# A nanobody against a GAF domain-containing protein

The target is a GAF domain-containing protein from the FCB group of bacteria, possibly one domain of a longer chain: MAEKPMYREMMTDLERTVSEGGTAEEVLKAVCDYLCREHPECDWAGYYLVDPSAEGELFLGPYAGAPTEHDRIRFGEGVCGQAASGLKTFLVDDVAEEDNYLSCSPEVRSEIVVPVFHEGVLAGEIDLDSHHISGFGPEDGEFLEWLAGLTAEFADRARKGEGGS

The starting binder is a nanobody (VHH) of 122 residues: QVQLQESGGGLVQAGGSLRLSCAASGRISENLSMGWFRQAPGKEREFVAAVGSFLGITYNADSVKGRFTISRDNAKNTVSLQMNSLKPEDTAVYYCAAGNRLSRSISLYDYWGQGTQVTVSS

Structure prediction before any mutation:
């Protein structure tokens, strides 16, 4: 209950962020920057995008936070890969308890990954990391599922190479 | 395990209103997102509206935005669709659906009702 006003404010701000436009990559980057700035548990936010020429792979799109060495992820690998292959949201309360986890940095303790669908086709995923155990809850899942819908067209354009496409 | 039953369909004149209701039965989890889809004759089933279980976040299809309002009552295990300013092109069978996540994508809904007919005459 106390969290509802925070999510409503973020939704309003994110709708404005998306409507102000730019390239697909610029919009997704602005979304990631916003999440890391305004979500109290979000220490890293990024989009992993489905490679249109290799559907079994995700590549790192726009992000905010520390650099990561995982710039490509295969379906089934780690939390993002499992979200892609399972087509569902993954909420991981403690990454140390996860058997199939791709470590991004030693500070990451929890993670949430939400698939992004555009017109019924998987376009990518939103991935948030926290330095706290249980940094995210089921409310974050619903919020990010909403955000996935808001940004789906941009994720699809970004993975396909906006502009000349 | 989850059964959905729609009600409230019928015949209405253009400009009129209807309220659809969907009763969920079985072992209903508060975690299920619920929504409405519709199918006009000769067309594919299309998204109308959805509502989440945790925050009550809603989606509406562009074609119904401002005219249709989805709401849910967890105490009664129901989801409703208030349909105002109805047009002949809203004529369709309306299906209640439930799934594990809030989405516009039909493929992400696992449980379906049998549908209720809405007919809007001009």
């Amino acid at each position: 209950m106390a969290e509802k006003p925070m999510y409503r404010e973020m939704m309003t701000d994110l709708e404005r962020t998306v409507s102000e436009g730019g390239t697909a990559e610029e919009v997704l980057k602005a979304v990631c920057d916003y999440l890391c700035r305004e979500h109290p548990e979000c220490d890293w936010a990024g989009y992993y995008l489905v490679d249109p020429s290799a559907e079994g792979e995700l590549f790192l799109g726009p992000y905010a936070g520390a650099p990561t060495e995982h710039d490509r992820i295969r379906f089934g690998e780690g939390v993002c890969g499992q979200a892609a292959s399972g087509l569902k949201t993954f909420l991981v309360d403690d990454v140390a308890e996860e058997d199939n986890y791709l470590s991004c940095s030693p500070e990451v303790r929890s993670e949430i990954v939400v698939p992004v669908f555009h017109e019924g086709v998987l376009a990518g995923e939103i991935d948030l990391d926290s330095h706290h155990i249980s940094g995210f809850g089921p409310e974050d899942g619903e919020f990010l599922e909403w955000l996935a819908g808001l940004t789906a067209e941009f994720a699809d354009r970004a993975r396909k190479g906006e502009g000349g496409s | 395990q989850v059964q959905l039953q729609e009600s409230g369909g019928g015949l209405v004149q253009a400009g009129g209103s209807l309220r659809l209701s969907c009763a969920a039965s079985g072992r209903i989890s508060e975690n299920l997102s619920m929504g409405w889809f519709r199918q006009a004759p000769g067309k594919e089933r299309e998204f109308v509206a959805a509502v989440g279980s945790f925050l009550g976040i809603t989606y509406n299809a562009d074609s119904v935005k401002g005219r249709f309002t989805i709401s849910r009552d967890n105490a009664k295990n129901t989801v409703s669709l208030q349909m105002n300013s109805l047009k002949p092109e809203d004529t369709a069978v309306y299906y209640c659906a439930a799934g594990n996540r809030l989405s516009r994508s039909i493929s992400l809904y696992d449980y379906w009702g049998q549908g209720t007919q809405v007919t809007v005459s001009s």

## The site

The site is mostly helical. On the target, Lys4, Tyr7 and Met11 lie near a stretch that includes Pro138, the acidic Glu139, Glu142 and Glu145, and the aromatic Phe143 and Trp146. Phe117 sits on a nearby strand.

The starting nanobody uses CDR2 and CDR3. The CDR2 backbone from Ser53 to Ile57 hydrogen-bonds to target Glu142, while the side chains of Phe54, Leu55, Ile57 and Tyr59 rest on the surrounding surface. CDR3 reaches target Glu145 and Phe117. Numbering is sequential along each chain and follows no antibody scheme.

Structures and effects on binding all come from computational prediction, so they are plausible estimates and have not been measured. Each design is made from, and compared with, the best one so far, called the working design.

## Hydrophobic contacts of the binding loops

The first design puts arginine in place of Ser53, tryptophan in place of Ile57 and phenylalanine in place of Leu108, and is predicted to impair binding severely. In the starting complex, Ser53 and Ile57 bond to target Glu142 through their backbones, Ile57 also lies against Met11 and Trp146, and Leu108 in CDR3 touches Phe117. The variant has no reliable placement on the target. All three new side chains are larger, so crowding is plausible, but no single substitution can be blamed. The starting nanobody remains the working design.

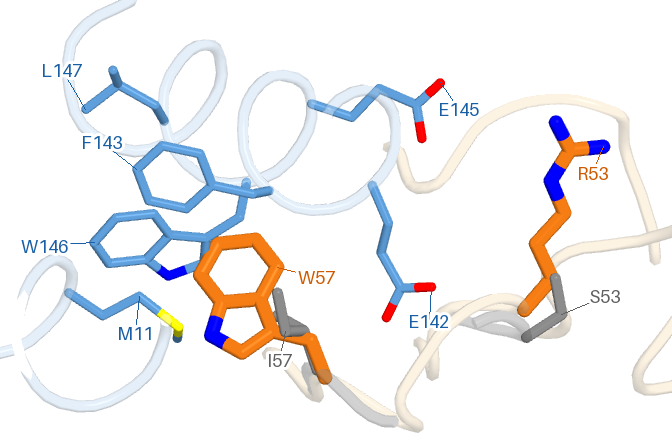
Tryptophan in place of Ile57 and arginine in place of Ser53, laid onto the earlier pose near target Met11, Glu142 and Trp146, with old side chains gray, new ones orange and target residues blue. Dashes in these pictures mark polar contacts in a single prediction; only those that persist from model to model count as bonds in the text.

With arginine in place of Leu55, the model expects binding to be greatly impaired. The leucine lies against target Tyr7, Glu139 and Glu142, whereas the arginine variant finds no dependable pose and is dropped. A positive charge might seem suited to the glutamates, but the position probably needs a compact nonpolar group against the tyrosine ring and the carbon portions of the acidic side chains.

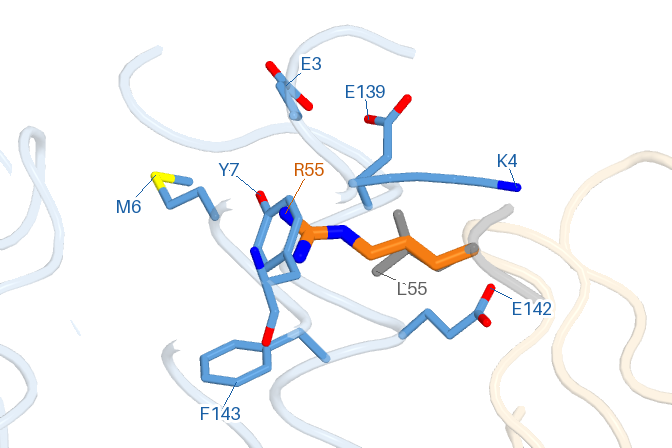
Arginine in place of Leu55, laid onto the earlier pose among target Lys4, Tyr7, Glu139 and Glu142.

Glycine in place of Ile57 is predicted to impair binding sharply. The isoleucine covers target Met11, Glu142 and Trp146, and without it the complex cannot be modelled with confidence. Glycine could still offer a backbone hydrogen bond, but it likely leaves this hydrophobic patch unfilled and loosens the loop. Ile57 stays.

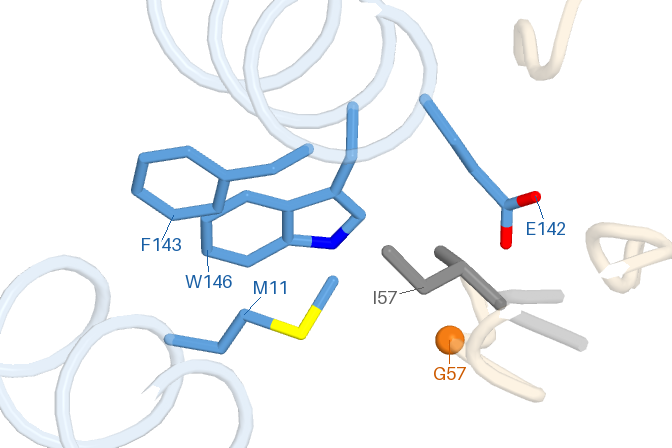
Glycine in place of Ile57, with target Met11, Glu142, Phe143 and Trp146.

Tryptophan in place of Phe54 is predicted to improve binding. Like the phenylalanine, it rests on target Pro138 and Glu139 and bonds to Glu142 through its backbone, but it now packs against Glu142 as well. Aromatic faces pair well with proline rings, and the broader indole probably covers more of this part of the helix. The Trp54 variant becomes the working design.

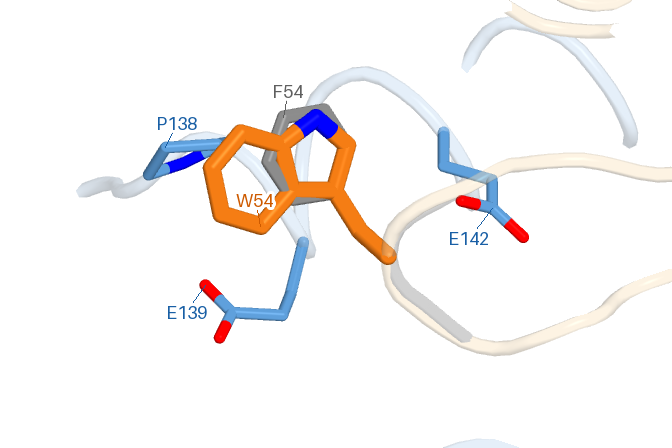
Tryptophan in place of Phe54, beside target Pro138, Glu139 and Glu142.

## CDR2 around target Glu142

Leucine in place of Gly52 brings a large predicted impairment of binding. The glycine only grazes target Glu142, and the leucine variant has no convincing bound arrangement. Sparse contact need not mean spare room: a side chain here may intrude where the glutamate meets the loop backbone. The working design keeps its glycine.

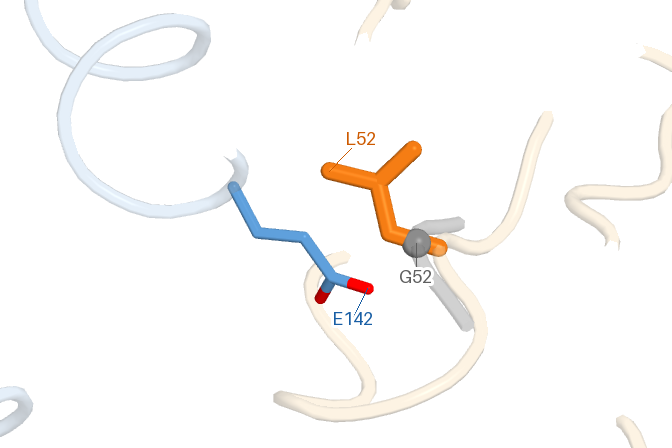
Leucine in place of Gly52, with target Glu142.

When tyrosine goes in place of Ile57, predicted binding is badly impaired. In the working design the isoleucine nestles among target Met11, Glu142, Phe143 and Trp146. The tyrosine variant yields no trustworthy pose and is set aside. Since removing the side chain is also costly, the patch seems to need filling by something of the right size and shape.

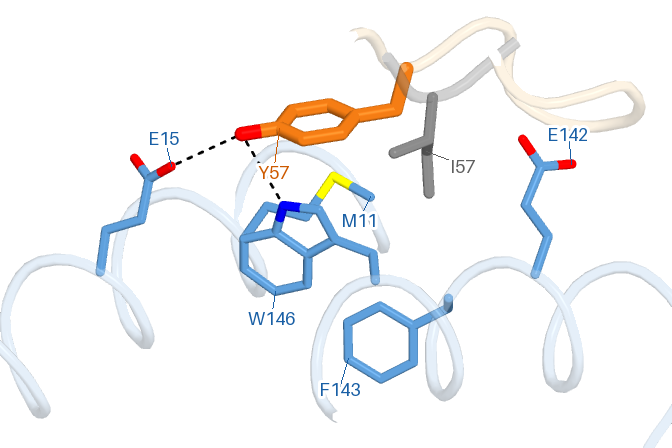
Tyrosine in place of Ile57, near target Met11, Glu15, Glu142, Phe143 and Trp146.

The next design combines arginine in place of Gly52, phenylalanine in place of Trp54 and valine in place of Tyr59, and is predicted to impair binding heavily. Beforehand, Gly52 skims target Glu142, Trp54 covers Pro138, Glu139 and Glu142, and Tyr59 lies on Trp146 while hydrogen-bonding to the backbone of Glu145, Trp146 and Gly149. Afterwards the nanobody cannot be placed reliably. The design adds bulk at position 52, undoes an earlier gain at 54 and removes the tyrosine's ring and hydroxyl. Any of these could contribute, and none is carried forward.

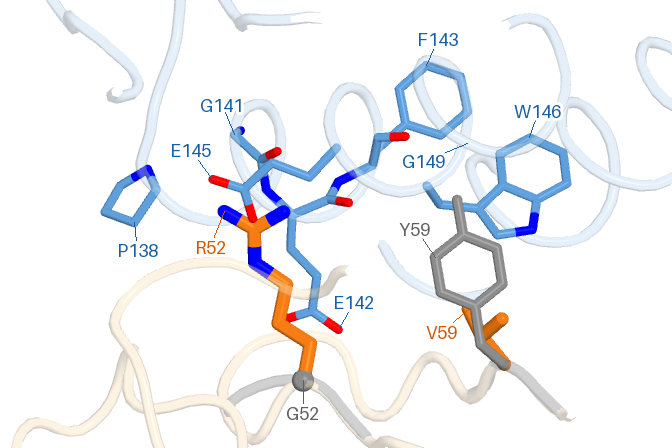
Valine in place of Tyr59 and arginine in place of Gly52, laid onto the earlier pose near target Glu142, Glu145, Trp146 and Gly149.

Binding is predicted to improve with aspartate in place of Gly56. The backbone hydrogen bond to target Glu142 survives, and the new carboxylate forms a salt bridge with target Lys4. Although the site is rich in acid, this position can reach a positive charge, which likely explains the gain. Asp56 joins Trp54 in the working design.

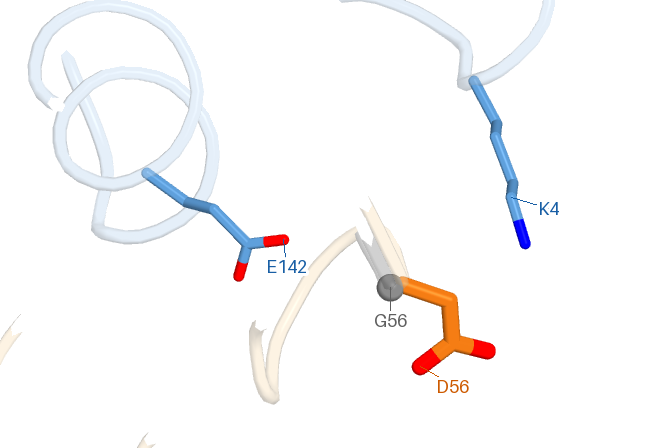
Aspartate in place of Gly56, with target Lys4 and Glu142.

Serine in place of Gly52 is expected to impair binding. Where glycine hardly meets target Glu142, serine packs against it and adds a hydrogen bond. Elsewhere, however, binder Asp56 and Ile57 lose their backbone bonds to Glu142, and Leu102 loses its backbone bond to Glu145. Even a small side chain here appears to disturb the surrounding network, consistent with the larger penalty for leucine. Gly52 is retained.

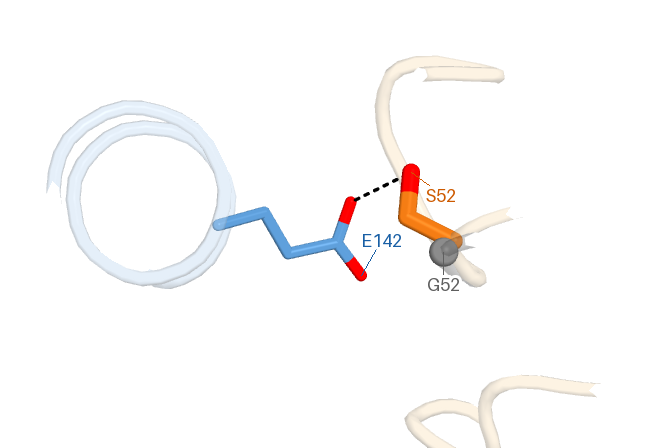
Serine in place of Gly52, next to target Glu142.

## CDR2 side chains along the helices

A design with tyrosine in place of Trp54 is predicted to impair binding. Tyrosine keeps the contacts with target Pro138 and Glu139 and the backbone bond to Glu142, but no longer packs on Glu142. This is the pattern phenylalanine shows, suggesting that a single ring covers the surface less well than the indole. Trp54 stays.

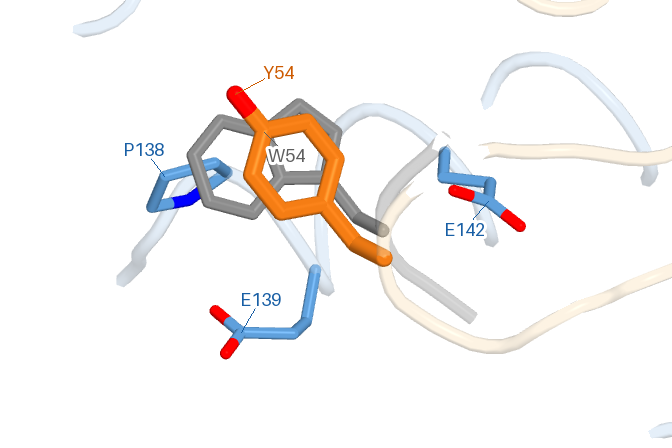
Tyrosine in place of Trp54, beside target Pro138, Glu139 and Glu142.

For phenylalanine in place of Ile57, the prediction is strongly impaired binding. The isoleucine's contacts with target Met11, Glu142 and Trp146 give way to a complex too uncertain to interpret. Phenylalanine lacks tyrosine's hydroxyl, so polarity alone cannot explain the trouble with rings here. More likely, a rigid aromatic group does not fit the space that the branched isoleucine fills. The working design is unchanged.

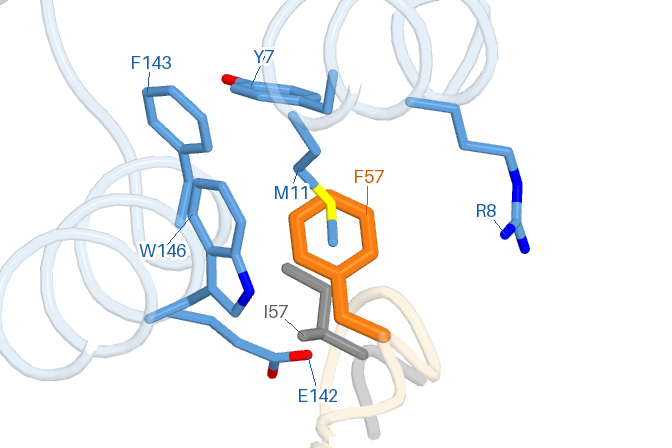
Phenylalanine in place of Ile57, among target Tyr7, Met11, Glu142, Phe143 and Trp146.

Methionine in place of Leu55 impairs predicted binding. It preserves the leucine's packing on target Tyr7 and Glu139 and its backbone bond to Glu142, and also reaches Phe143. Meanwhile the neighbouring binder Asp56 loses its salt bridge to target Lys4. As with arginine, a longer, more flexible side chain seems to suit the position less well, in this case perhaps by unsettling that charge pair. Leucine is kept.

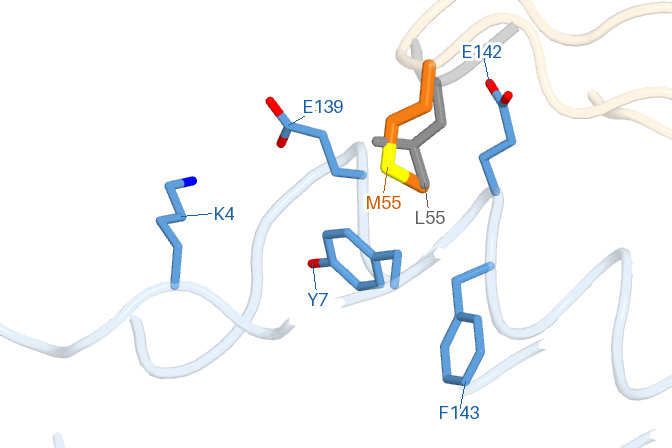
Methionine in place of Leu55, with target Lys4, Tyr7, Glu139, Glu142 and Phe143.

## Loop contacts with target Glu142, Glu145 and Phe117

In CDR3, lysine in place of Leu102 is predicted to impair binding markedly. The leucine's backbone hydrogen bond to target Glu145 is replaced by a salt bridge to the same residue, and the nanobody shifts on the target. Binder Arg101 loses its packing on Phe117 and Glu145 and its hydrogen bond to the backbone of Pro115. The new charge pair apparently costs more in displaced contacts than it returns, and it is not adopted.

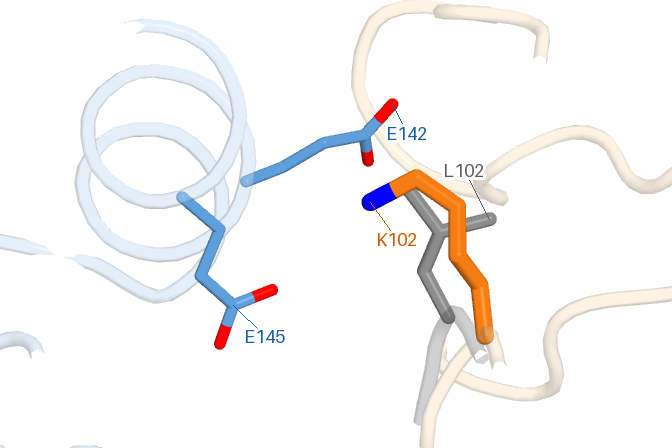
Lysine in place of Leu102, with the old binder laid onto the new pose beside target Glu142 and Glu145.

Back in CDR2, alanine in place of Ser53 is predicted to improve binding. Both residues bond to target Glu142 through the backbone, so the contacts do not explain the gain. Ala53 enters the working design.

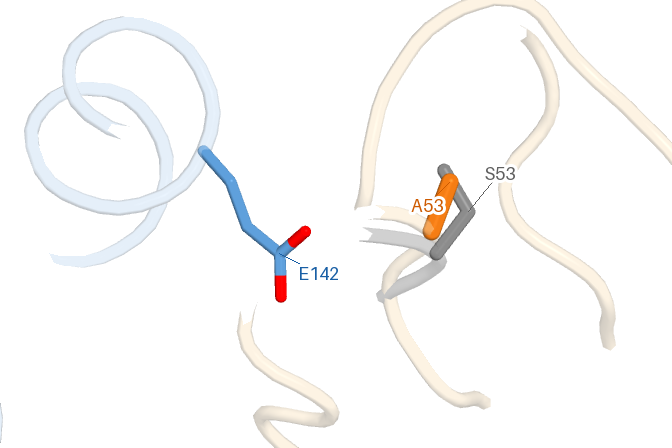
Alanine in place of Ser53, with target Glu142.

Arginine in place of Asn31, serine in place of Arg101 and valine in place of Ser105 are together predicted to improve binding. Position 31, in CDR1, has no consistent target contact before or after. Arg101 packs on target Phe117 and Glu145 and bonds to the Pro115 backbone, whereas Ser101 hydrogen-bonds to Glu145. Val105 reaches Phe117, which Ser105 does not steadily touch. Elsewhere, binder Leu102 gains packing on Glu142 and Leu108 on Phe117, while Trp54 loses its packing on Glu142. A small polar group by the glutamate and nonpolar groups on the ring make chemical sense, but the credit cannot be divided among the substitutions. All three are kept.

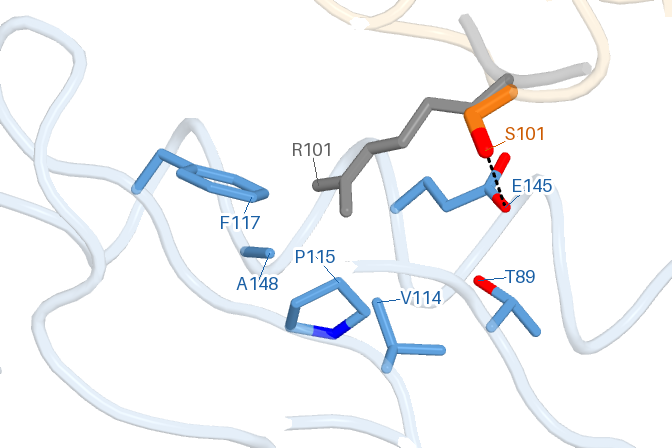
Serine in place of Arg101, near target Pro115, Phe117 and Glu145.

## The assembled interface

This last design is the best overall, carrying Arg31, Ala53, Trp54, Asp56, Ser101 and Val105. It is predicted to bind far better than the starting nanobody, with a confidently modelled interface.

Its sequence is: QVQLQESGGGLVQAGGSLRLSCAASGRISERLSMGWFRQAPGKEREFVAAVGAWLDITYNADSVKGRFTISRDNAKNTVSLQMNSLKPEDTAVYYCAAGNSLSRVISLYDYWGQGTQVTVSS

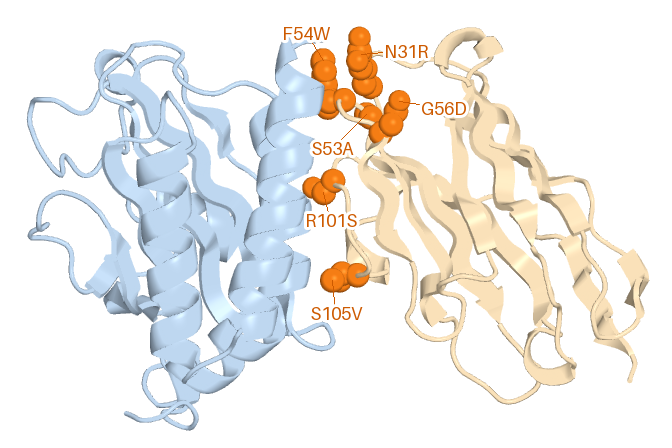
The whole final complex, with the target pale blue, the binder pale orange and the side chains that differ from the start as orange spheres.

## What the target wants from a binder

The predictions favor a CDR2 whose backbone, from position 53 to 57, gathers around target Glu142, with glycine at 52 and alanine at 53. Its side chains are best matched individually: tryptophan at 54 over Pro138 and Glu139, leucine at 55 against Tyr7, aspartate at 56 opposite Lys4, and isoleucine at 57 among Met11, Phe143 and Trp146. Binder Tyr59 ends up against target Gly149, though it is never tested alone.

In CDR3, the favored design meets target Glu145 with Ser101 and the backbone of Leu102, and covers Phe117 with the nonpolar Val105 and Leu108. The evidence for positions 101 and 105 comes only from a combined change.

The predictions argue against a side chain at binder position 52, glycine or aromatic rings at 57, and long, flexible residues at 55. They also discourage adding positive charge simply because the site is acidic, as arginine at 55 and lysine at 102 show. A new contact seems most useful when it leaves the existing backbone bonds and packing intact.